The target is ribosomal silencing factor RsfS from Eubacteriales: MKKDLLRIVQKVVHCIDDKSGTNIVALDLGGVTSICDYFVIASASSSRQVKAIVDELEDRLLLEDIKLIHKEGYDSARWVLLDYGDIIIHIFHNEDRMFYNLEGIWKDANKVSIDINNQLE

The starting design is a 69-residue minibinder: SLRREKARVVQMLRKKEDEVLAQVDREGAELGKSAEAVAAKKRETRKAFQELYNMVDRKFAVAFARANQ

The two are predicted to dock like this:
């Protein structure tokens, strides 16, 4: 069900936020493309933090029996892609996030409402 | 169609790649980067976009297989 995917997206967002990831965006790609149902895109301030976020995501999703299909870019930790099937997660170093502007490619996608502790301003 | 959707996604990514490569040239000139540094950044950029093209190929291969069932 799509509700189950949204729960997983929120878990992913919380995990990234817990590891101090920033600029967290979730895009609803259902009906826009056949690639997946959701993108989650976030930034980190260092390659070490990128790896820490990715490692925590893998650990938490494994506890939910959610299988990782493909991982790319982990060694350099500038742009890591985690393919979980219906959900694709992109963790960028801050510089690379701004440089590539990946989410601009799917500007017509609806943003998913996400609940994170540091959105109060 | 799936074939047309794939072509559209790939075209969008190629257009974005061209924009980013042009930005590498502009930033290199503004910051006084060597030709070697600019070329290295371009290679890094092309490699990153190649991984996106690989992802698109994987995802549409699955979609094509499902449509043939």
């Amino acid at each position: 069900m799509k509700k189950d995917l949204l729960r997983i997206v929120q878990k992913v967002v919380h995990c990234i936020d817990d590891k101090s990831g920033t600029n967290i965006v979730a895009l609803d790609l259902g009906g826009v493309t056949s690639i997946c149902d959701y993108f989650v895109i976030a930034s980190a301030s260092s390659s070490r933090q990128v790896k820490a976020i990715v490692d925590e995501l893998e650990d938490r999703l494994l506890l939910e029996d959610i299988k990782l299909i493909h991982k790319e870019g982990y060694d350099s930790a500038r742009w890591v892609l985690l393919d979980y099937g219906d959900i694709i997660i992109h963790i960028f170093h801050n510089e690379d996030r701004m440089f590539y502007n990946l989410e601009g490619i799917w500007k017509d996608a609806n943003k998913v409402s996400i609940d994170i502790n540091n959105q109060l301003e | 169609s799936l074939r047309r959707e794939k072509a559209r996604v790939v075209q969008m990514l190629r257009k974005k790649e061209d924009e980013v490569l042009a930005q590498v040239d502009r930033e290199g000139a503004e910051l006084g980067k060597s030709a070697e540094a600019v070329a290295a950044k371009k290679r890094e950029t092309r490699k990153a976009f190649q991984e996106l093209y690989n992802m698109v190929d994987r995802k549409f291969a699955v979609a094509f297989a499902r449509a043939n069932q």

The site on RsfS includes a loop carrying T33, S34 and I35, a strand surface with H70, W79, D83 and I88, and a largely helical stretch with F99, Y100 and I105. The binder lays two helices across it. All structures and binding effects described here are computed predictions, not measurements.

Each round makes one change to the binder and compares the result with the baseline, meaning the best design so far.

## Round 1: position 56

Q: Binder V56, in helix 2, grazes target I35. Could V to A at position 56 boost affinity?

A: No, predicted binding falls, and the starting design remains the baseline. A56 has no lasting contact with the target, so even valine's marginal contact may help fill the space beside I35.

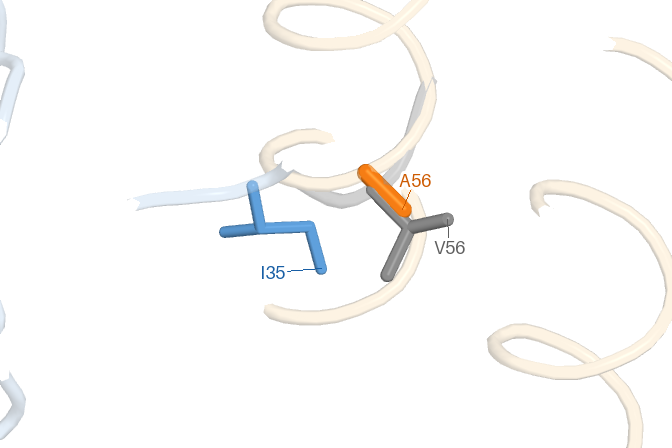
V to A at position 56 near target I35, with the old side chain gray, the new one orange and target residues blue. Here and below, any dashes link polar atoms that lie close in one sampled model; the description keeps to bonds found in a majority of the models.

## Round 2: position 5

Q: Binder E5, in helix 1, rests against target T33 and S34 and hydrogen bonds to both, including the S34 backbone. Would E to K at position 5 bind better or worse than the baseline?

A: Far worse, by prediction, and the variant cannot be placed reliably. Lysine reverses the charge and cannot accept hydrogen bonds, which probably undoes the attachment to this loop.

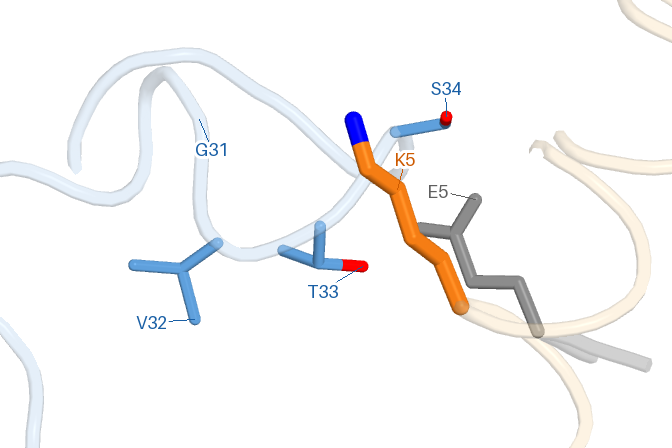
E to K at position 5, overlaid on the baseline pose, with target G31, V32, T33 and S34.

## Round 3: position 12

Q: Binder M12, in helix 1, lies against target I105. If we introduce M to I at position 12, should we expect an improvement?

A: No, expect a large decline, with no dependable model of the complex. Isoleucine is also hydrophobic, but it is shorter and branches near the backbone, so it may lack methionine's flexible reach.

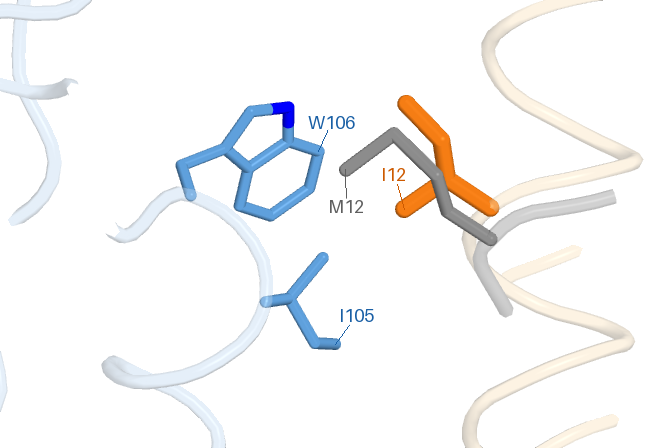
M to I at position 12, with target I105 and W106.

## Round 4: position 12

Q: Is M to Y at position 12, replacing the same contact with target I105, expected to enhance or reduce affinity?

A: It is expected to reduce it sharply, and the binder's placement is uncertain. Together with the isoleucine result, this suggests that a slim, flexible chain fits here better than a branch or a rigid ring.

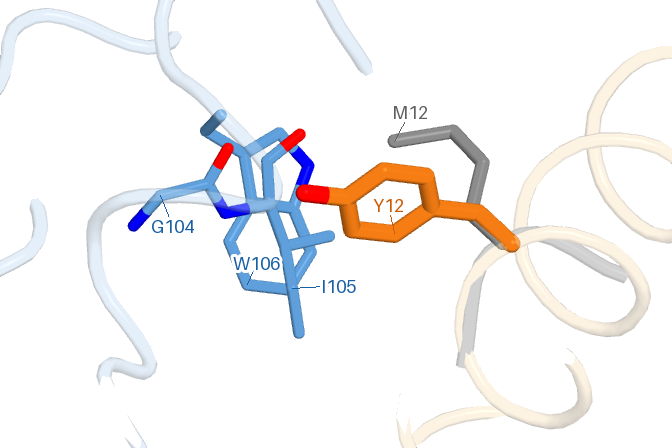
M to Y at position 12, overlaid on the baseline pose, with target G104, I105 and W106.

## Round 5: position 58

Q: Binder R58, in helix 2, leans on target H70. Could R to T at position 58 strengthen binding?

A: No, predicted binding weakens greatly, and no trustworthy arrangement emerges. Threonine is probably too short to reach H70, and it removes a positive charge near the target's acidic D83.

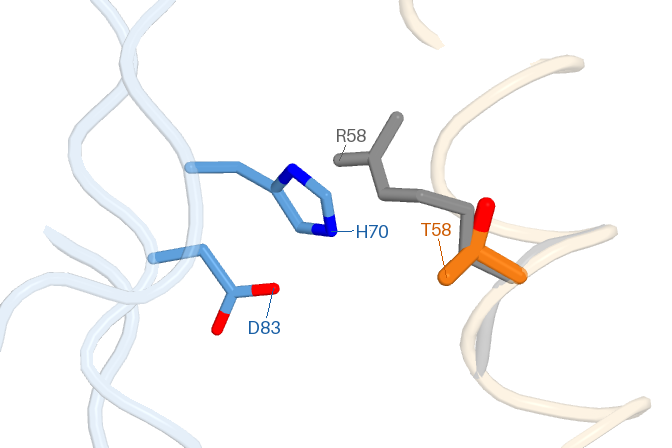
R to T at position 58, with target H70 and D83.

## Round 6: position 58

Q: R to H at position 58 swaps the arginine beside target H70 for a ring. Would this variant bind better or worse?

A: Worse, in the prediction, though less severely than with threonine. Its contacts are unresolved. Histidine is shorter than arginine and mostly neutral, so reach or charge may again be what is missing.

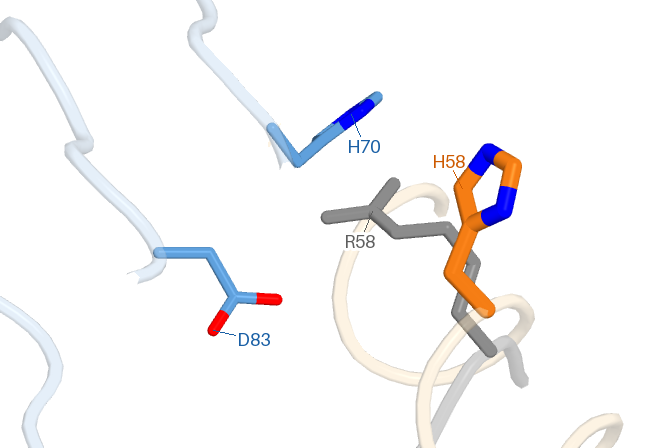
R to H at position 58, with target H70 and D83.

## Round 7: position 20

Q: Binder V20, in helix 1, meets the ring of target F99. Should we expect V to W at position 20 to improve the binder?

A: No, expect a steep decline, with no clear docking position. An aromatic partner could suit F99 chemically, but tryptophan is probably too bulky for the available space.

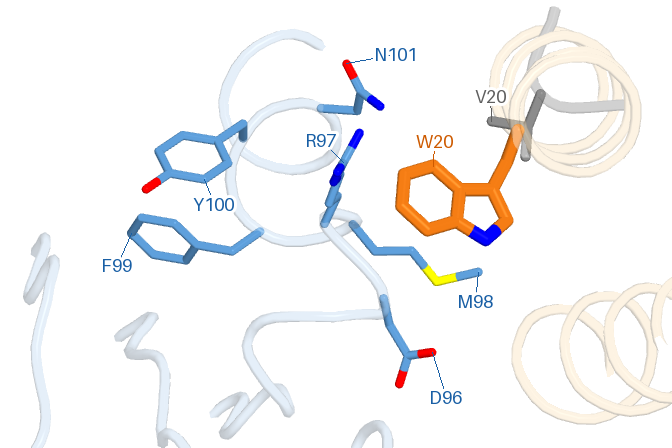
V to W at position 20, with the target stretch from D96 to N101, including F99 and Y100.

## Round 8: position 59

Q: Binder K59, in helix 2, touches target I35 and I88, forms a salt bridge with D83 and hydrogen bonds to the G85 backbone. Is K to M at position 59 likely to raise or lower affinity?

A: It is expected to lower it greatly, leaving the bound arrangement in doubt. Methionine can mimic lysine's hydrocarbon stem, so the likely cost is the charged tip that engages D83 and G85.

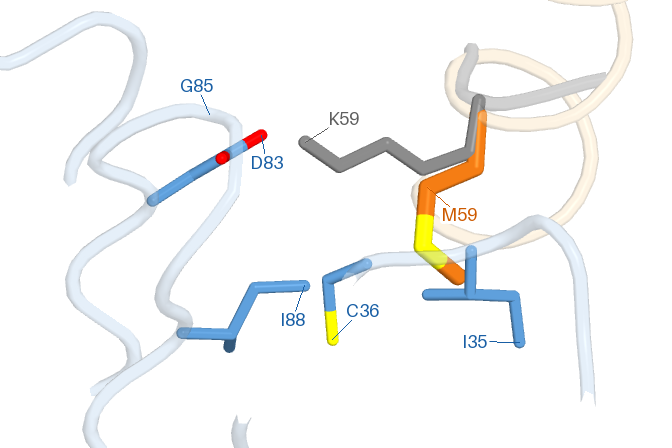
K to M at position 59, overlaid on the baseline pose, with target I35, D83, G85 and I88.

## Round 9: position 60

Q: Binder F60, in helix 2, only brushes target S34 and I35. Could F to S at position 60 boost affinity?

A: No, computed binding drops heavily, and the complex is poorly defined. Such light contacts do not explain the loss. The ring may help hold the binder's own helices together.

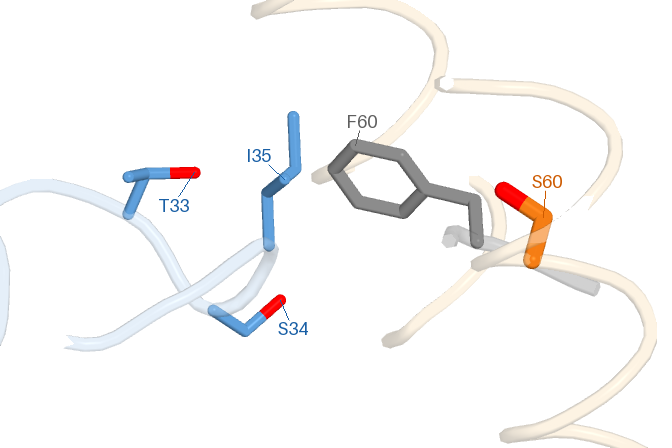
F to S at position 60, with target T33, S34 and I35.

## Round 10: position 60

Q: F to W at position 60 enlarges the ring that skims target S34 and I35. Would it bind better or worse than the baseline?

A: Much worse, the prediction says, again without a credible placement. Since both a small polar residue and a larger aromatic fare badly, phenylalanine's particular size and shape seem to matter.

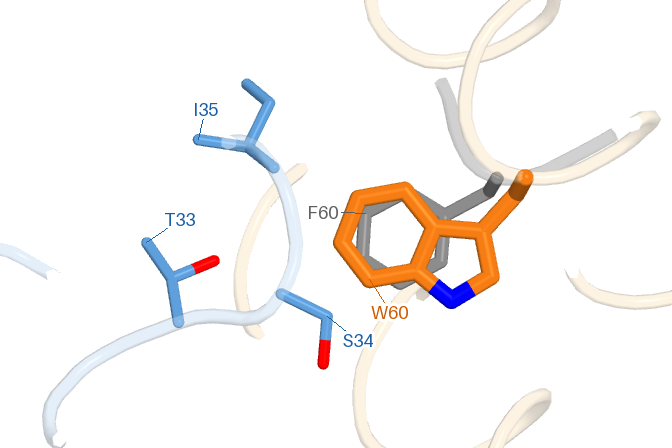
F to W at position 60, with target T33, S34 and I35.

## Round 11: position 5

Q: Binder E5 hydrogen bonds to target T33 and S34. If we introduce E to I at position 5, should the binder improve?

A: No, expect a large decline, and the new contacts cannot be read reliably. Isoleucine is uncharged, which suggests that the problem it shares with lysine is the loss of glutamate's carboxylate.

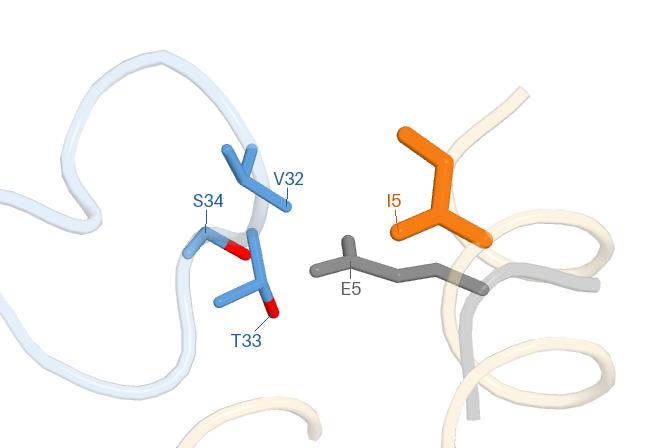
E to I at position 5, with target V32, T33 and S34.

## Round 12: position 63

Q: Binder A63, late in helix 2, makes no consistent contact with the target. Is A to L at position 63 expected to enhance or reduce affinity?

A: It is expected to enhance it, and this variant becomes the baseline. L63 settles against target S34. The longer side chain probably spans a gap that alanine leaves open, covering more of the loop.

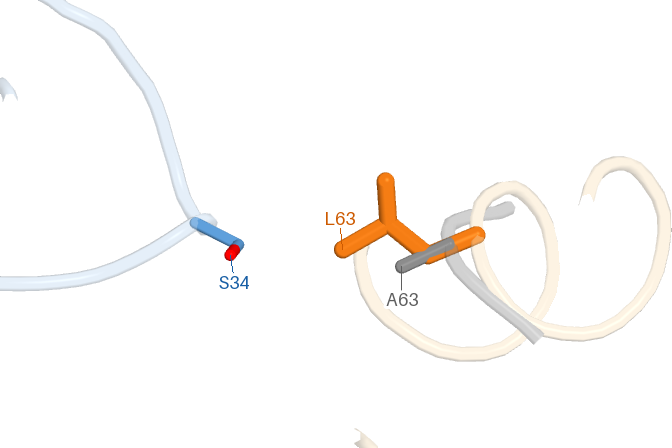
A to L at position 63, with target S34.

## Round 13: position 55

Q: Binder M55, in helix 2, sits against target I35 and I88. Could M to L at position 55 strengthen binding?

A: Yes, predicted binding improves, and L55 joins L63 in the baseline. L55 keeps the I88 contact but loses I35, while binder E5 loses its hydrogen bond to target T33 and its packing against S34. These losses do not explain the gain. Leucine may simply give up less flexibility on binding.

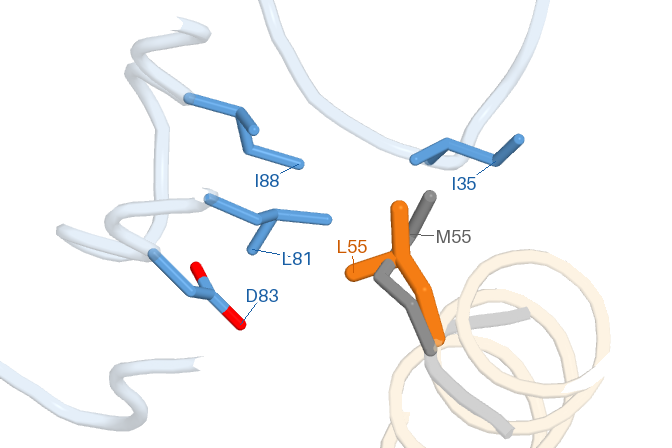
M to L at position 55, with target I35, L81, D83 and I88.

## Round 14: position 45

Q: Binder T45, in helix 2, makes glancing contact with target F99 and Y100. Would T to M at position 45 bind better or worse?

A: Far worse in the model, which finds no convincing fit. The helix may pass too close to these rings to make room for a longer side chain.

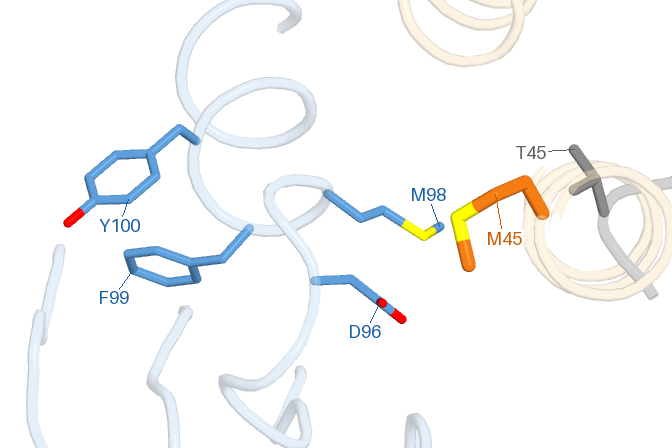
T to M at position 45, with target D96, M98, F99 and Y100.

## Round 15: position 5

Q: Binder E5 now hydrogen bonds to target S34, including its backbone. Should we expect an improvement from E to D at position 5?

A: No, expect no meaningful difference, so E5 stays. D5 keeps the bonds to S34 and adds a hydrogen bond and packing with target T33, without a net benefit. The carboxylate appears to matter more than the length of its tether.

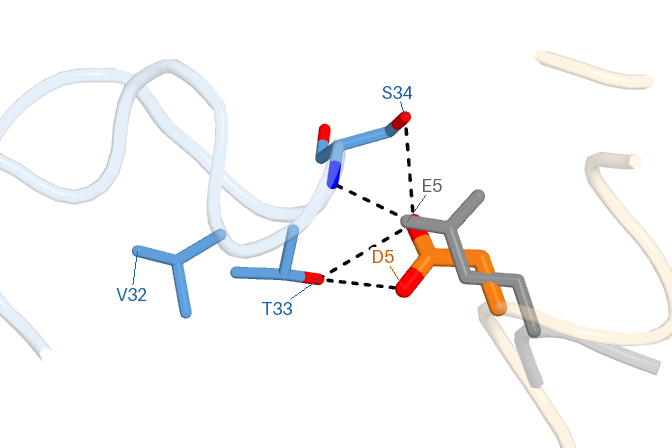
E to D at position 5, with target V32, T33 and S34.

## Round 16: position 5

Q: With L55 and L63 in the binder and E5 bonded to target S34, is E to K at position 5 expected to raise or lower affinity?

A: It is expected to lower it sharply, as in the starting design. K5 scarcely reaches S34, the hydrogen bonds vanish, and binder L63 also loses its S34 contact. An acidic residue here may steady the loop for other contacts too.

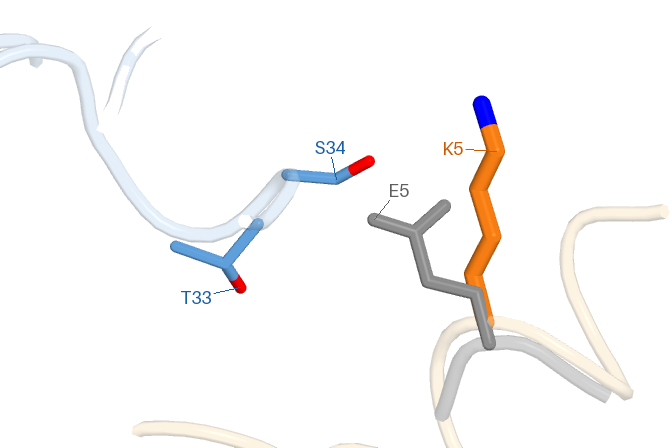
E to K at position 5, with target T33 and S34.

## Round 17: position 59

Q: Binder K59 lies along target I35, pairs with D83 and hydrogen bonds to the G85 backbone. Could K to L at position 59 boost affinity?

A: No, predicted binding falls a long way, and the binder's position is unsettled. Like methionine, leucine offers neither a salt bridge nor a side-chain hydrogen bond, which again points to lysine's amino group.

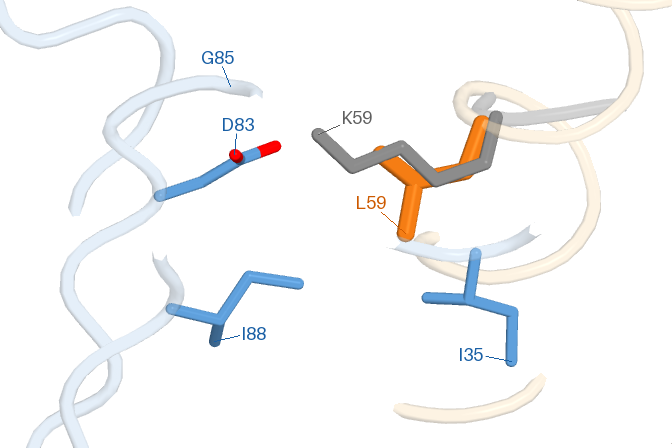
K to L at position 59, overlaid on the baseline pose, with target I35, D83, G85 and I88.

## Round 18: position 20

Q: Binder V20 still rests on target F99. Would V to L at position 20 bind better or worse than the baseline?

A: Better, by prediction, and the change is kept. L20 contacts both F99 and Y100 on the target, and binder E5 regains its packing against target S34. Leucine seems to add enough reach for the second ring without tryptophan's bulk.

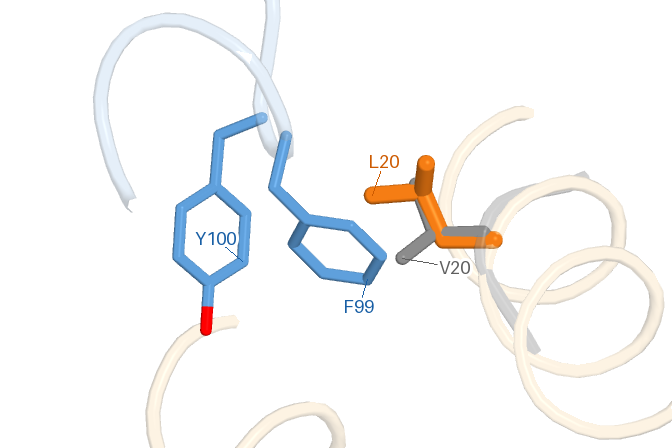
V to L at position 20, with target F99 and Y100.

## The resulting design

The best design overall is: SLRREKARVVQMLRKKEDELLAQVDREGAELGKSAEAVAAKKRETRKAFQELYNLVDRKFAVLFARANQ

It carries A to L at position 63, M to L at position 55 and V to L at position 20. It is predicted to bind far better than the starting design, and its interface is modelled with confidence.

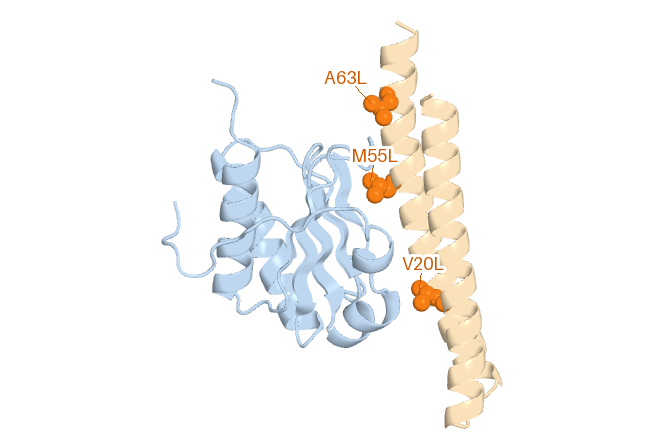
The whole final complex, with the target pale blue, the binder pale orange and the changed side chains L20, L55 and L63 as orange spheres.

## What RsfS wants from a binder

At the target's T33 to I35 loop, the predictions favor an acidic residue at binder position 5, either E or D, and leucine over alanine at 63. Nearby, binder V56 and F60 are best retained despite their light contacts.

On the strands, they favor long, positive side chains at binder positions 58 and 59. In the final model both form salt bridges with target D83, and K59 also bonds to the target's G85 backbone. Leucine at 55 suits target I88. Binder A48, F49 and L52 cover target W79 and Y100, though no round tests them.

On the helical stretch, they favor hydrophobic side chains of matched size: leucine at binder position 20 against target F99 and Y100, and flexible methionine at 12 against target I105 and W106.

The predictions argue against removing the binder's charged groups at 5, 58 or 59, placing isoleucine or tyrosine at 12, and adding the bulk of tryptophan at 20 or 60 or methionine at 45.